# Shaping an antibody interface against a transposase

Target, a transposase or one domain of it: MNEDGFFNLAGAIILQAVKDYRGALKTLKKYPYSIEANKMKSNVERFFRSRWYSELTNIDGKMLIKKLRDEVK

Starting antibody Fv: VH: QVQLVQSGAEVKKPGASVKVSCKASGYTIIYSFIQWVRQAPGQGLEWMGEIGVRKGSTEYTENFKDRVTMTRDTSTSTVYMELSSLRSEDTAVYYCARSPPGPRYEGVMDVWGQGTLVTVSS VL: DIQMTQSPSSLSASVGDRVTITCGASENIDSYVNWYQQKPGKAPKLLIYGADNLEDGVPSRFSGSGSGTDFTLTISSLQPEDFATYYCQNVDSLPLTFGQGTKVEIK

Computed backbone of the complex, before any changes:
């Protein structure tokens, strides 16, 4: 198992999802009915709560959602 | 370049077990879920279950949970599906498929193995 | 379990026709639907994920739409190589159920 390669890829996936979530939350603050931003928010929250996210990291996905929502408001 | 290569066709008698292998190449298998789907002759696709390769977590449909076991060997980049107590209606092509990492990709099957025909006859 | 019901079960169409296949879910699954193409003797191939995202390498004549319970796969101009069976799939929740398939015949 290539642990260095795994941690780099898993980190990149999670960081991209965080970036997309922050962007969606910012858009929803100005445009609460944005179809694209609501879709992105839902997709990323589902991912953070998924068995798939739990395969990538031990970081609590529900706590991450709460932290990122608190950042915007 | 990503491939899933399955073990060869099997002929079994009722009551036996079969173990189908699915070997990944071109990517690191722990970055995926592996799905198992079967297709009886002339029929549609039937999802059997999945295995998260890094931690080995499994989910099976009710129809198969008492007879199916999915395992993995990360050192050989291989997952296995074993189906026990075979019946004639288990005659089917058995596919493995990869679910890639990331949002929107849960349950998506972007790369499929070539399929393994399992024939159950007396 | 979420039931996925495709319509029609089969169809015949001419090269160049616009073809529409529908898939109905037994409960709201938002946009968590995939579409696959399967040619005889071959494994299925992913066409559309998340209801409307075209998989890389899939021709742009394929498109998906819908949300909630009603979903559509459209082939804007049917080609001879599109002779196949098409499946929708629930990916909102386990089990990851498939529709029964739609066989497209070119005439």
């Amino acid at each position: 198992m290539n642990e260095d390669g795994f941690f780099n890829l898993a980190g990149a996936i999670i960081l991209q999802a965080v970036k997309d979530y922050r962007g969606a939350l910012k858009t929803l603050k100005k445009y609460p009915y944005s179809i694209e931003a609501n879709k992105m928010k839902s997709n990323v929250e589902r991912f953070f709560r998924s068995r798939w996210y739990s395969e990538l990291t031990n970081i609590d996905g529900k706590m991450l959602i709460k932290k990122l929502r608190d950042e915007v408001k | 370049q990503v491939q899933l290569v399955q073990s060869g066709a099997e002929v079994k008698k009722p009551g036996a077990s079969v173990k189908v292998s699915c070997k990944a190449s071109g990517y690191t298998i722990i970055y995926s879920f592996i799905q198992w789907v079967r297709q009886a002759p002339g029929q549609g696709l039937e999802w059997m279950g999945e295995i998260g390769v890094r931690k080995g977590s499994t989910e099976y449909t009710e129809n198969f949970k008492d007879r199916v076991t999915m395992t993995r060997d990360t050192s050989t980049s291989t997952v296995y599906m074993e189906l026990s107590s075979l019946r004639s209606e288990d005659t089917a092509v058995y596919y493995c498929a990869r679910s890639p990492p990331g949002p929107r990709y849960e349950g998506v099957m972007d790369v499929w193995g070539q399929g393994t025909l399992v024939t159950v006859s007396s | 379990d979420i039931q996925m019901t495709q319509s029609p079960s089969s169809l015949s169409a001419s090269v160049g026709d616009r073809v529409t296949i529908t898939c109905g879910a037994s409960e709201n699954i938002d946009s968590y639907v995939n579409w696959y193409q399967q040619k005889p003797g071959k494994a299925p191939k992913l066409l559309i994920y998340g209801a409307d995202n075209l998989e890389d390498g899939v021709p742009s004549r394929f498109s998906g739409s819908g949300s909630g319970t009603d979903f559509t796969l459209t082939i804007s101009s049917l080609q001879p190589e599109d002779f196949a069976t098409y499946y929708c799939q629930n990916v909102d929740s386990l089990p990851l159920t498939f529709g029964q398939g739609t066989k497209v015949e070119i005439k």

The site is largely helical. The antibody's heavy domain (VH) covers a hydrophobic surface that includes Phe6, Ile13, Phe47 and Trp52, along with the charged Arg51 and Glu55. Its light domain (VL) meets Lys39, Asn43 and Arg46.

Antibody residues are labelled VH or VL and numbered sequentially along each chain; unlabelled residues belong to the target. None of these antibodies has been made or assayed, so structures and outcomes alike are predictions.

## CDR-H2 and the CDR-H3 loop

The first variant, VH T58S, alters a threonine that only grazes Arg51. Following the mutation, predicted binding is essentially unaltered, and the starting design stays. Serine grazes Arg51 too, suggesting that the missing methyl group contributes little.

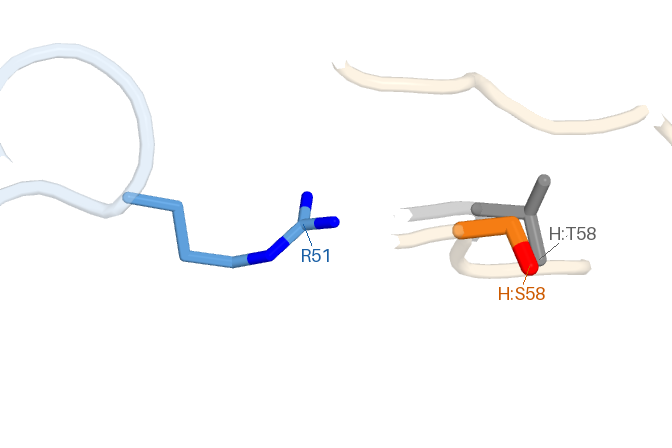
VH T58S beside Arg51, with the old side chain gray, the new one orange and the target blue. Throughout, dashed lines are the polar contacts of just the one model drawn; only those that persist from model to model count as bonds in the text.

VH P103Y replaces a proline resting against Phe47. Predicted affinity stays about the same, and proline is retained. Tyrosine adds contacts with Ala17 and Val44 and a hydrogen bond to Asp20, but the salt bridge from VL Asp52 to Lys39 disappears, perhaps cancelling the gain.

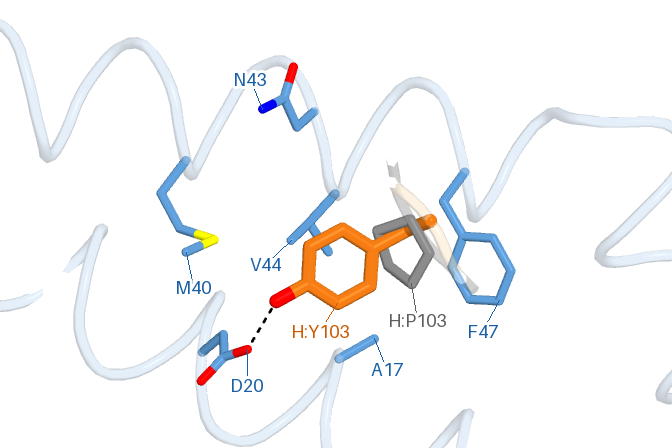
VH P103Y among Ala17, Asp20, Val44 and Phe47.

VH P101E changes a proline that lies against Ile13 and Trp52. For modelled binding, the mutation is harmful. Glutamate touches Trp52 and Leu56 but leaves Ile13, while VH Tyr31 loses a hydrogen bond and VH Glu106 leaves Phe47. A carboxylate is probably costly to strip of water among these nonpolar groups.

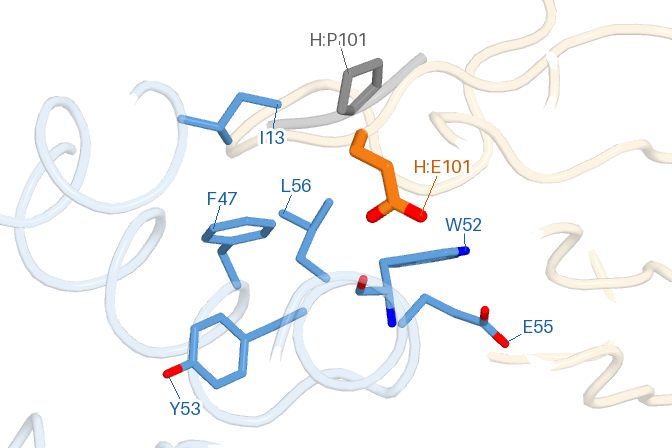
VH P101E with Ile13, Trp52 and Leu56.

VH S99K exchanges a serine in marginal contact with Trp52. Next to the best design so far, this variant is predicted to bind worse. The lysine cannot be placed reliably, so its contacts offer no explanation.

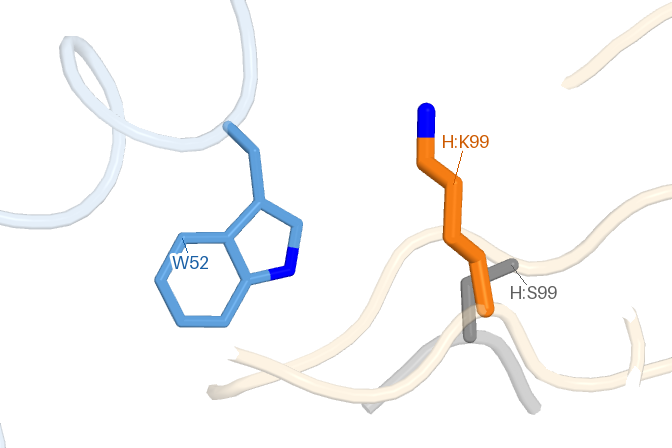
VH S99K near Trp52.

## Across the VH surface

One variant combines VH Y31M, F33L and R54L. The tyrosine touches Phe6 and Leu9 and hydrogen-bonds to the backbone of Gly5 and Phe6. The phenylalanine lies against Arg51, Trp52 and Glu55, and the arginine contacts Phe6 and Glu55.

Following these mutations, predicted binding is reduced. VH Met31 meets Phe6, Trp52 and Leu56 without the tyrosine's hydrogen bonds, VH Leu33 only skims the target, and VH Leu54 holds Glu55 but not Phe6. Losing aromatic packing may matter, although no single mutation can be blamed.

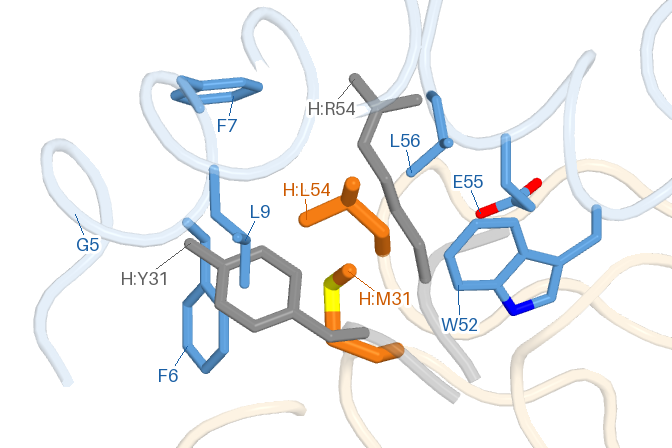
VH Y31M and R54L with Gly5, Phe6, Leu9, Trp52, Glu55 and Leu56.

VH E59M replaces a glutamate lying against Arg51. Predicted affinity holds roughly level, and the mutation is not kept. Methionine hardly reaches Arg51, while VH Lys55 gains a hydrogen bond to the Thr57 backbone. The negative charge seems dispensable here.

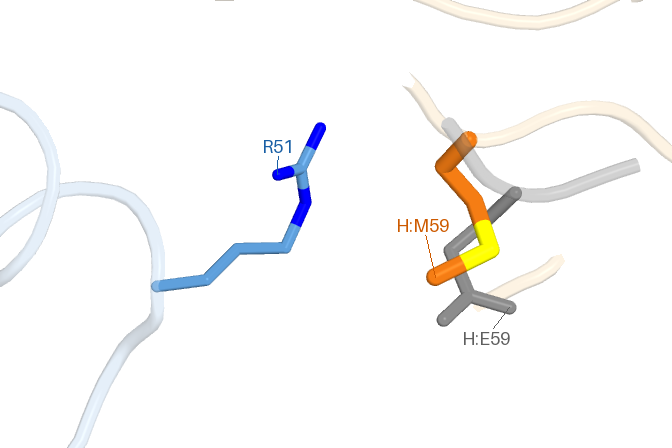
VH E59M beside Arg51.

VH G102R adds a long side chain where glycine brushes Ile13, Phe47 and Trp52. For computed binding, this is inconsequential, and glycine stays. Arginine merely brushes Phe47, apparently finding no useful partner, and VH Pro101 loses Ile13.

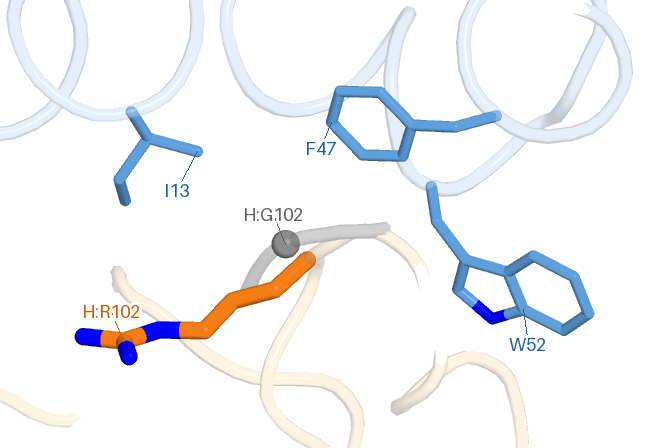
VH G102R with Ile13, Phe47 and Trp52.

## The flanks at Lys39 and Glu55

VL S31F, in CDR-L1, changes a serine that scarcely reaches Lys39. The variant is predicted to bind better than the starting design and becomes the best design so far. The ring lies against Lys39 and Asn43, and VL Tyr32 gains a hydrogen bond to Ser42, although VH Glu106 leaves Phe47. Polar residues have methylene groups too, and the ring probably covers surface that serine cannot reach.

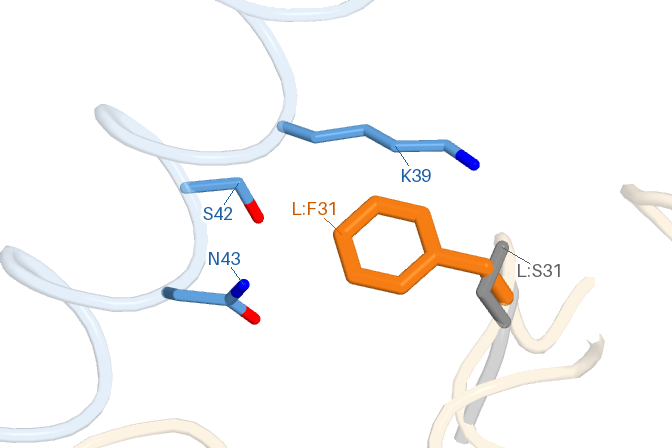
VL S31F with Lys39, Ser42 and Asn43.

VH K55R replaces a lysine that contacts Glu55 and hydrogen-bonds to Asn58 and the Ser54 backbone. Following the swap, predicted binding is practically unchanged, so lysine remains. Arginine reproduces these contacts, suggesting that either long, positively charged donor serves.

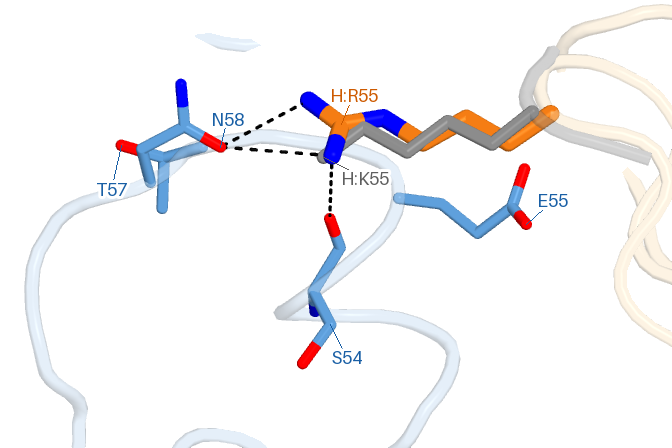
VH K55R with Ser54, Glu55, Thr57 and Asn58.

## CDR-H3 and CDR-L1 around Arg46 and Phe47

VH G102S alters the glycine that now lightly touches Ile13 and Phe47. Predicted affinity goes down. Serine retains only a faint contact with Phe47. Because the much larger arginine is tolerated in the starting design, simple crowding is an unconvincing reason, and the contacts leave the result unexplained.

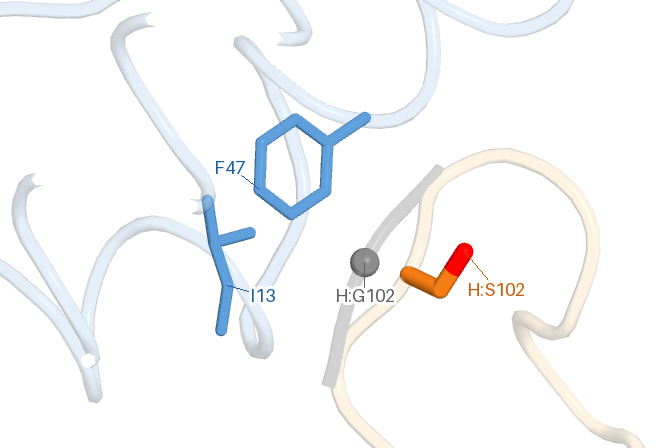
VH G102S with Ile13 and Phe47.

VH E106I replaces a glutamate that, in the best design so far, forms a salt bridge with Arg46 and touches Trp52. For predicted binding, the mutation is beneficial, and it is carried forward. Isoleucine nestles against Arg46, Phe47 and Trp52, while VH Ser57 and VL Tyr32 gain hydrogen bonds. VL Asp92 also loses its salt bridge to Arg46, and VH Pro101 leaves Trp52. Nonpolar packing beside the aromatic rings appears to be worth more than the charge pairs given up.

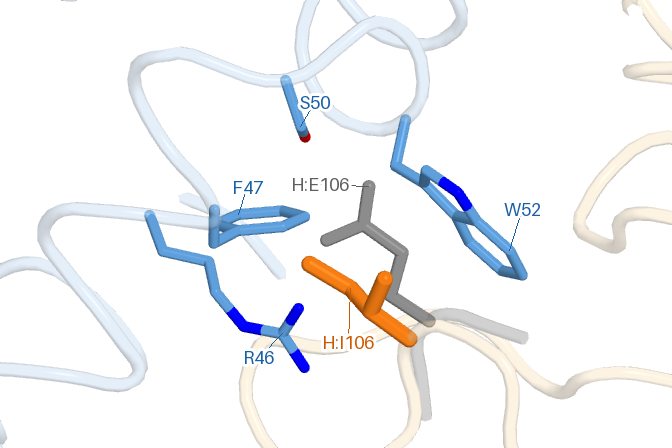
VH E106I among Arg46, Phe47, Ser50 and Trp52.

VL Y32W substitutes for a tyrosine that hydrogen-bonds to Ser42 and Asn43 while leaning on Arg46. Next to the best design so far, the variant is expected to bind worse. Tryptophan touches Asn43 and Arg46 without those hydrogen bonds, and VH Pro103 loses Asn43 and Val44. A larger ring seems a poor substitute for a well-placed hydroxyl.

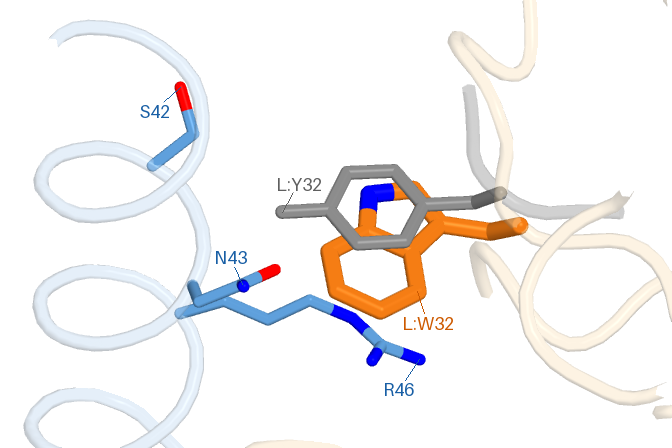
VL Y32W with Ser42, Asn43 and Arg46.

VL F31I exchanges the ring now covering Lys39, Ser42 and Asn43. Following this mutation, modelled binding is reduced. Isoleucine makes no lasting contact, and hydrogen bonds from VL Tyr32 to Ser42 and from the VL Asp92 backbone to Arg46 vanish. With both serine and isoleucine falling short, the ring's reach and shape probably matter more than hydrophobicity alone.

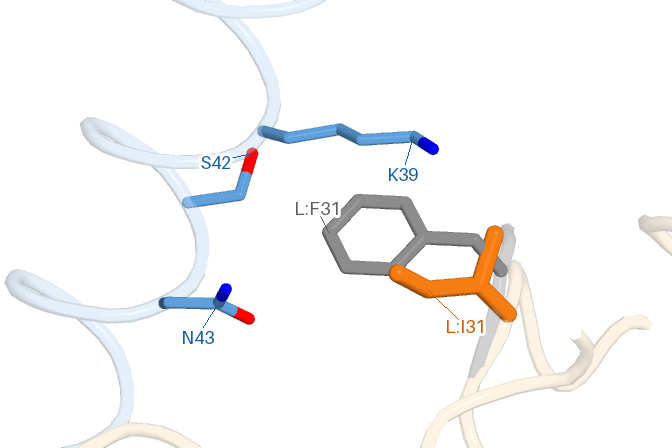
VL F31I with Lys39, Ser42 and Asn43.

## Loops facing Glu55, Phe6 and Arg46

VH G52E replaces a glycine in slight contact with Arg51 and Glu55. Predicted affinity goes down sharply. The new side chain meets Trp52 and Glu55, bringing negative charges together. VH Phe33 and VH Arg54 lose contacts with Glu55, and VH Lys55 loses its bond to Ser54. Repulsion and added bulk probably disturb the whole neighborhood.

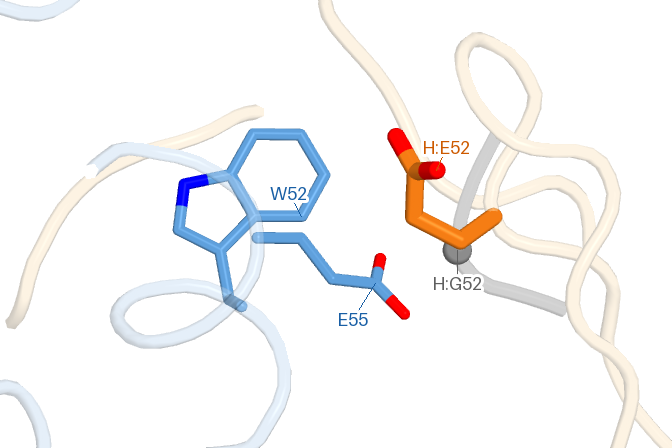
VH G52E with Trp52 and Glu55.

Another variant joins VH Y31T, VH R54P and VL D92Y. Beforehand, the tyrosine touches Phe6 and Leu9, the arginine touches Phe6 and hydrogen-bonds to Glu55, and the aspartate's backbone bonds to Arg46.

For predicted binding, the combination is beneficial, and all three are kept. VH Thr31 contacts Phe6, Leu9, Ile13 and Leu56. VH Pro54 rests against Phe6 and Glu55 without the hydrogen bonds, VL Tyr92 preserves the backbone bond, and VH Pro103 gains Ala17. A closer fit to the hydrophobic surface is plausible, but the individual contributions cannot be separated.

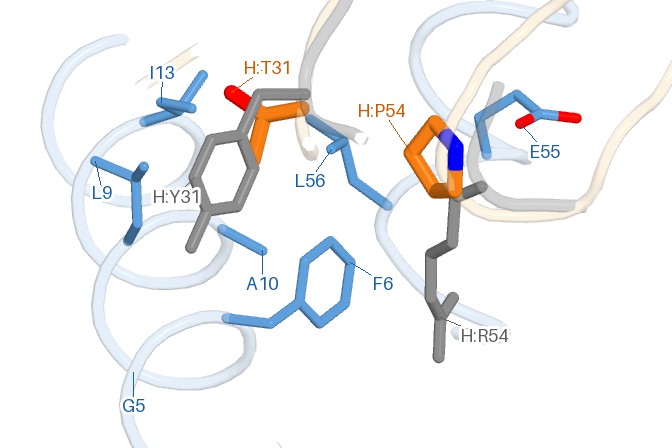
VH Y31T and R54P with Phe6, Leu9, Ile13, Glu55 and Leu56.

VH S57G, VH Y105H and VL Y32S also come together. VH Ser57 hydrogen-bonds to Arg51 and Glu55, VH Tyr105 grazes Trp52, and VL Tyr32 bonds to Ser42 and Asn43 while touching Arg46.

Next to the best design so far, this variant is predicted to bind far worse. VH Gly57 bonds to its partners through backbone alone, VH His105 has no stable contact, and VL Ser32 bonds to Arg46 instead. Despite some gains elsewhere, VH Thr31 loses Phe6 and Ile13. The lost side-chain hydrogen bonds are a likely cause, though no mutation is isolated.

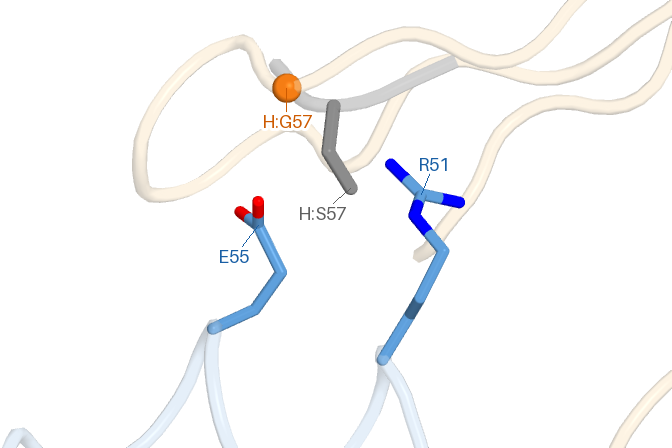
VH S57G with Arg51 and Glu55.

VH V53P changes a valine that hardly contacts Glu55. Following the mutation, predicted binding is reduced. Proline meets Trp52 and other contacts appear, but VH Thr31 loses Ile13 and Leu56, and VH Phe33 loses Glu55. Consecutive prolines may constrain CDR-H2 in a way that displaces neighboring CDR-H1.

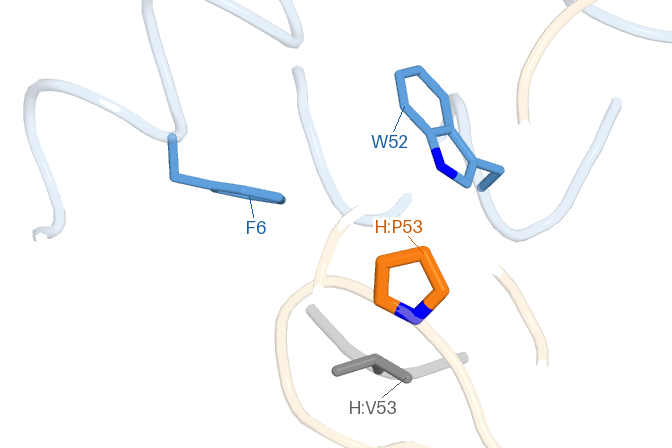
VH V53P with Phe6 and Trp52.

## The interface as a whole

The best design overall carries VH Y31T, R54P and E106I with VL S31F and D92Y. It is predicted to bind far better than the starting antibody, and its interface is modelled with confidence.

Final sequences: VH: QVQLVQSGAEVKKPGASVKVSCKASGYTIITSFIQWVRQAPGQGLEWMGEIGVPKGSTEYTENFKDRVTMTRDTSTSTVYMELSSLRSEDTAVYYCARSPPGPRYIGVMDVWGQGTLVTVSS VL: DIQMTQSPSSLSASVGDRVTITCGASENIDFYVNWYQQKPGKAPKLLIYGADNLEDGVPSRFSGSGSGTDFTLTISSLQPEDFATYYCQNVYSLPLTFGQGTKVEIK

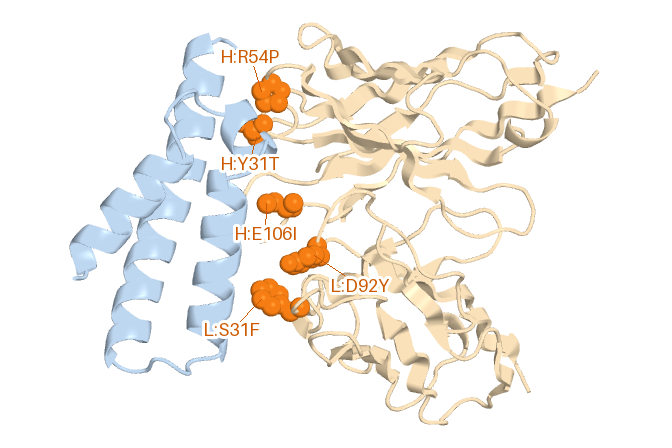
The final complex, with the target pale blue, the antibody pale orange and side chains that differ from the start as orange spheres.

The predictions favor uncharged packing over the target's hydrophobic surface. The clearest case is VH Ile106 against Arg46, Phe47 and Trp52, with VH Pro101 covering Ile13 nearby. Compact VH Thr31 and VH Pro54 beside Phe6 are supported only as a set with VL Tyr92, and the evidence for keeping aromatic VH Phe33 also comes from a combined variant.

Along the helix from Lys39 to Arg46, they favor an aromatic ring at VL position 31 and a hydrogen-bonding tyrosine at VL position 32. Around Arg51 and Glu55, the favored design retains the VH Glu50 salt bridge, the VH Ser57 hydroxyl and a long basic side chain at VH position 55.

They disfavor glutamate at VH positions 52 and 101, lysine at VH 99, serine at VH 102 and proline at VH 53 next to VH Pro54. New contacts alone do not ensure better predicted binding, so each should be weighed against what the surrounding loops give up.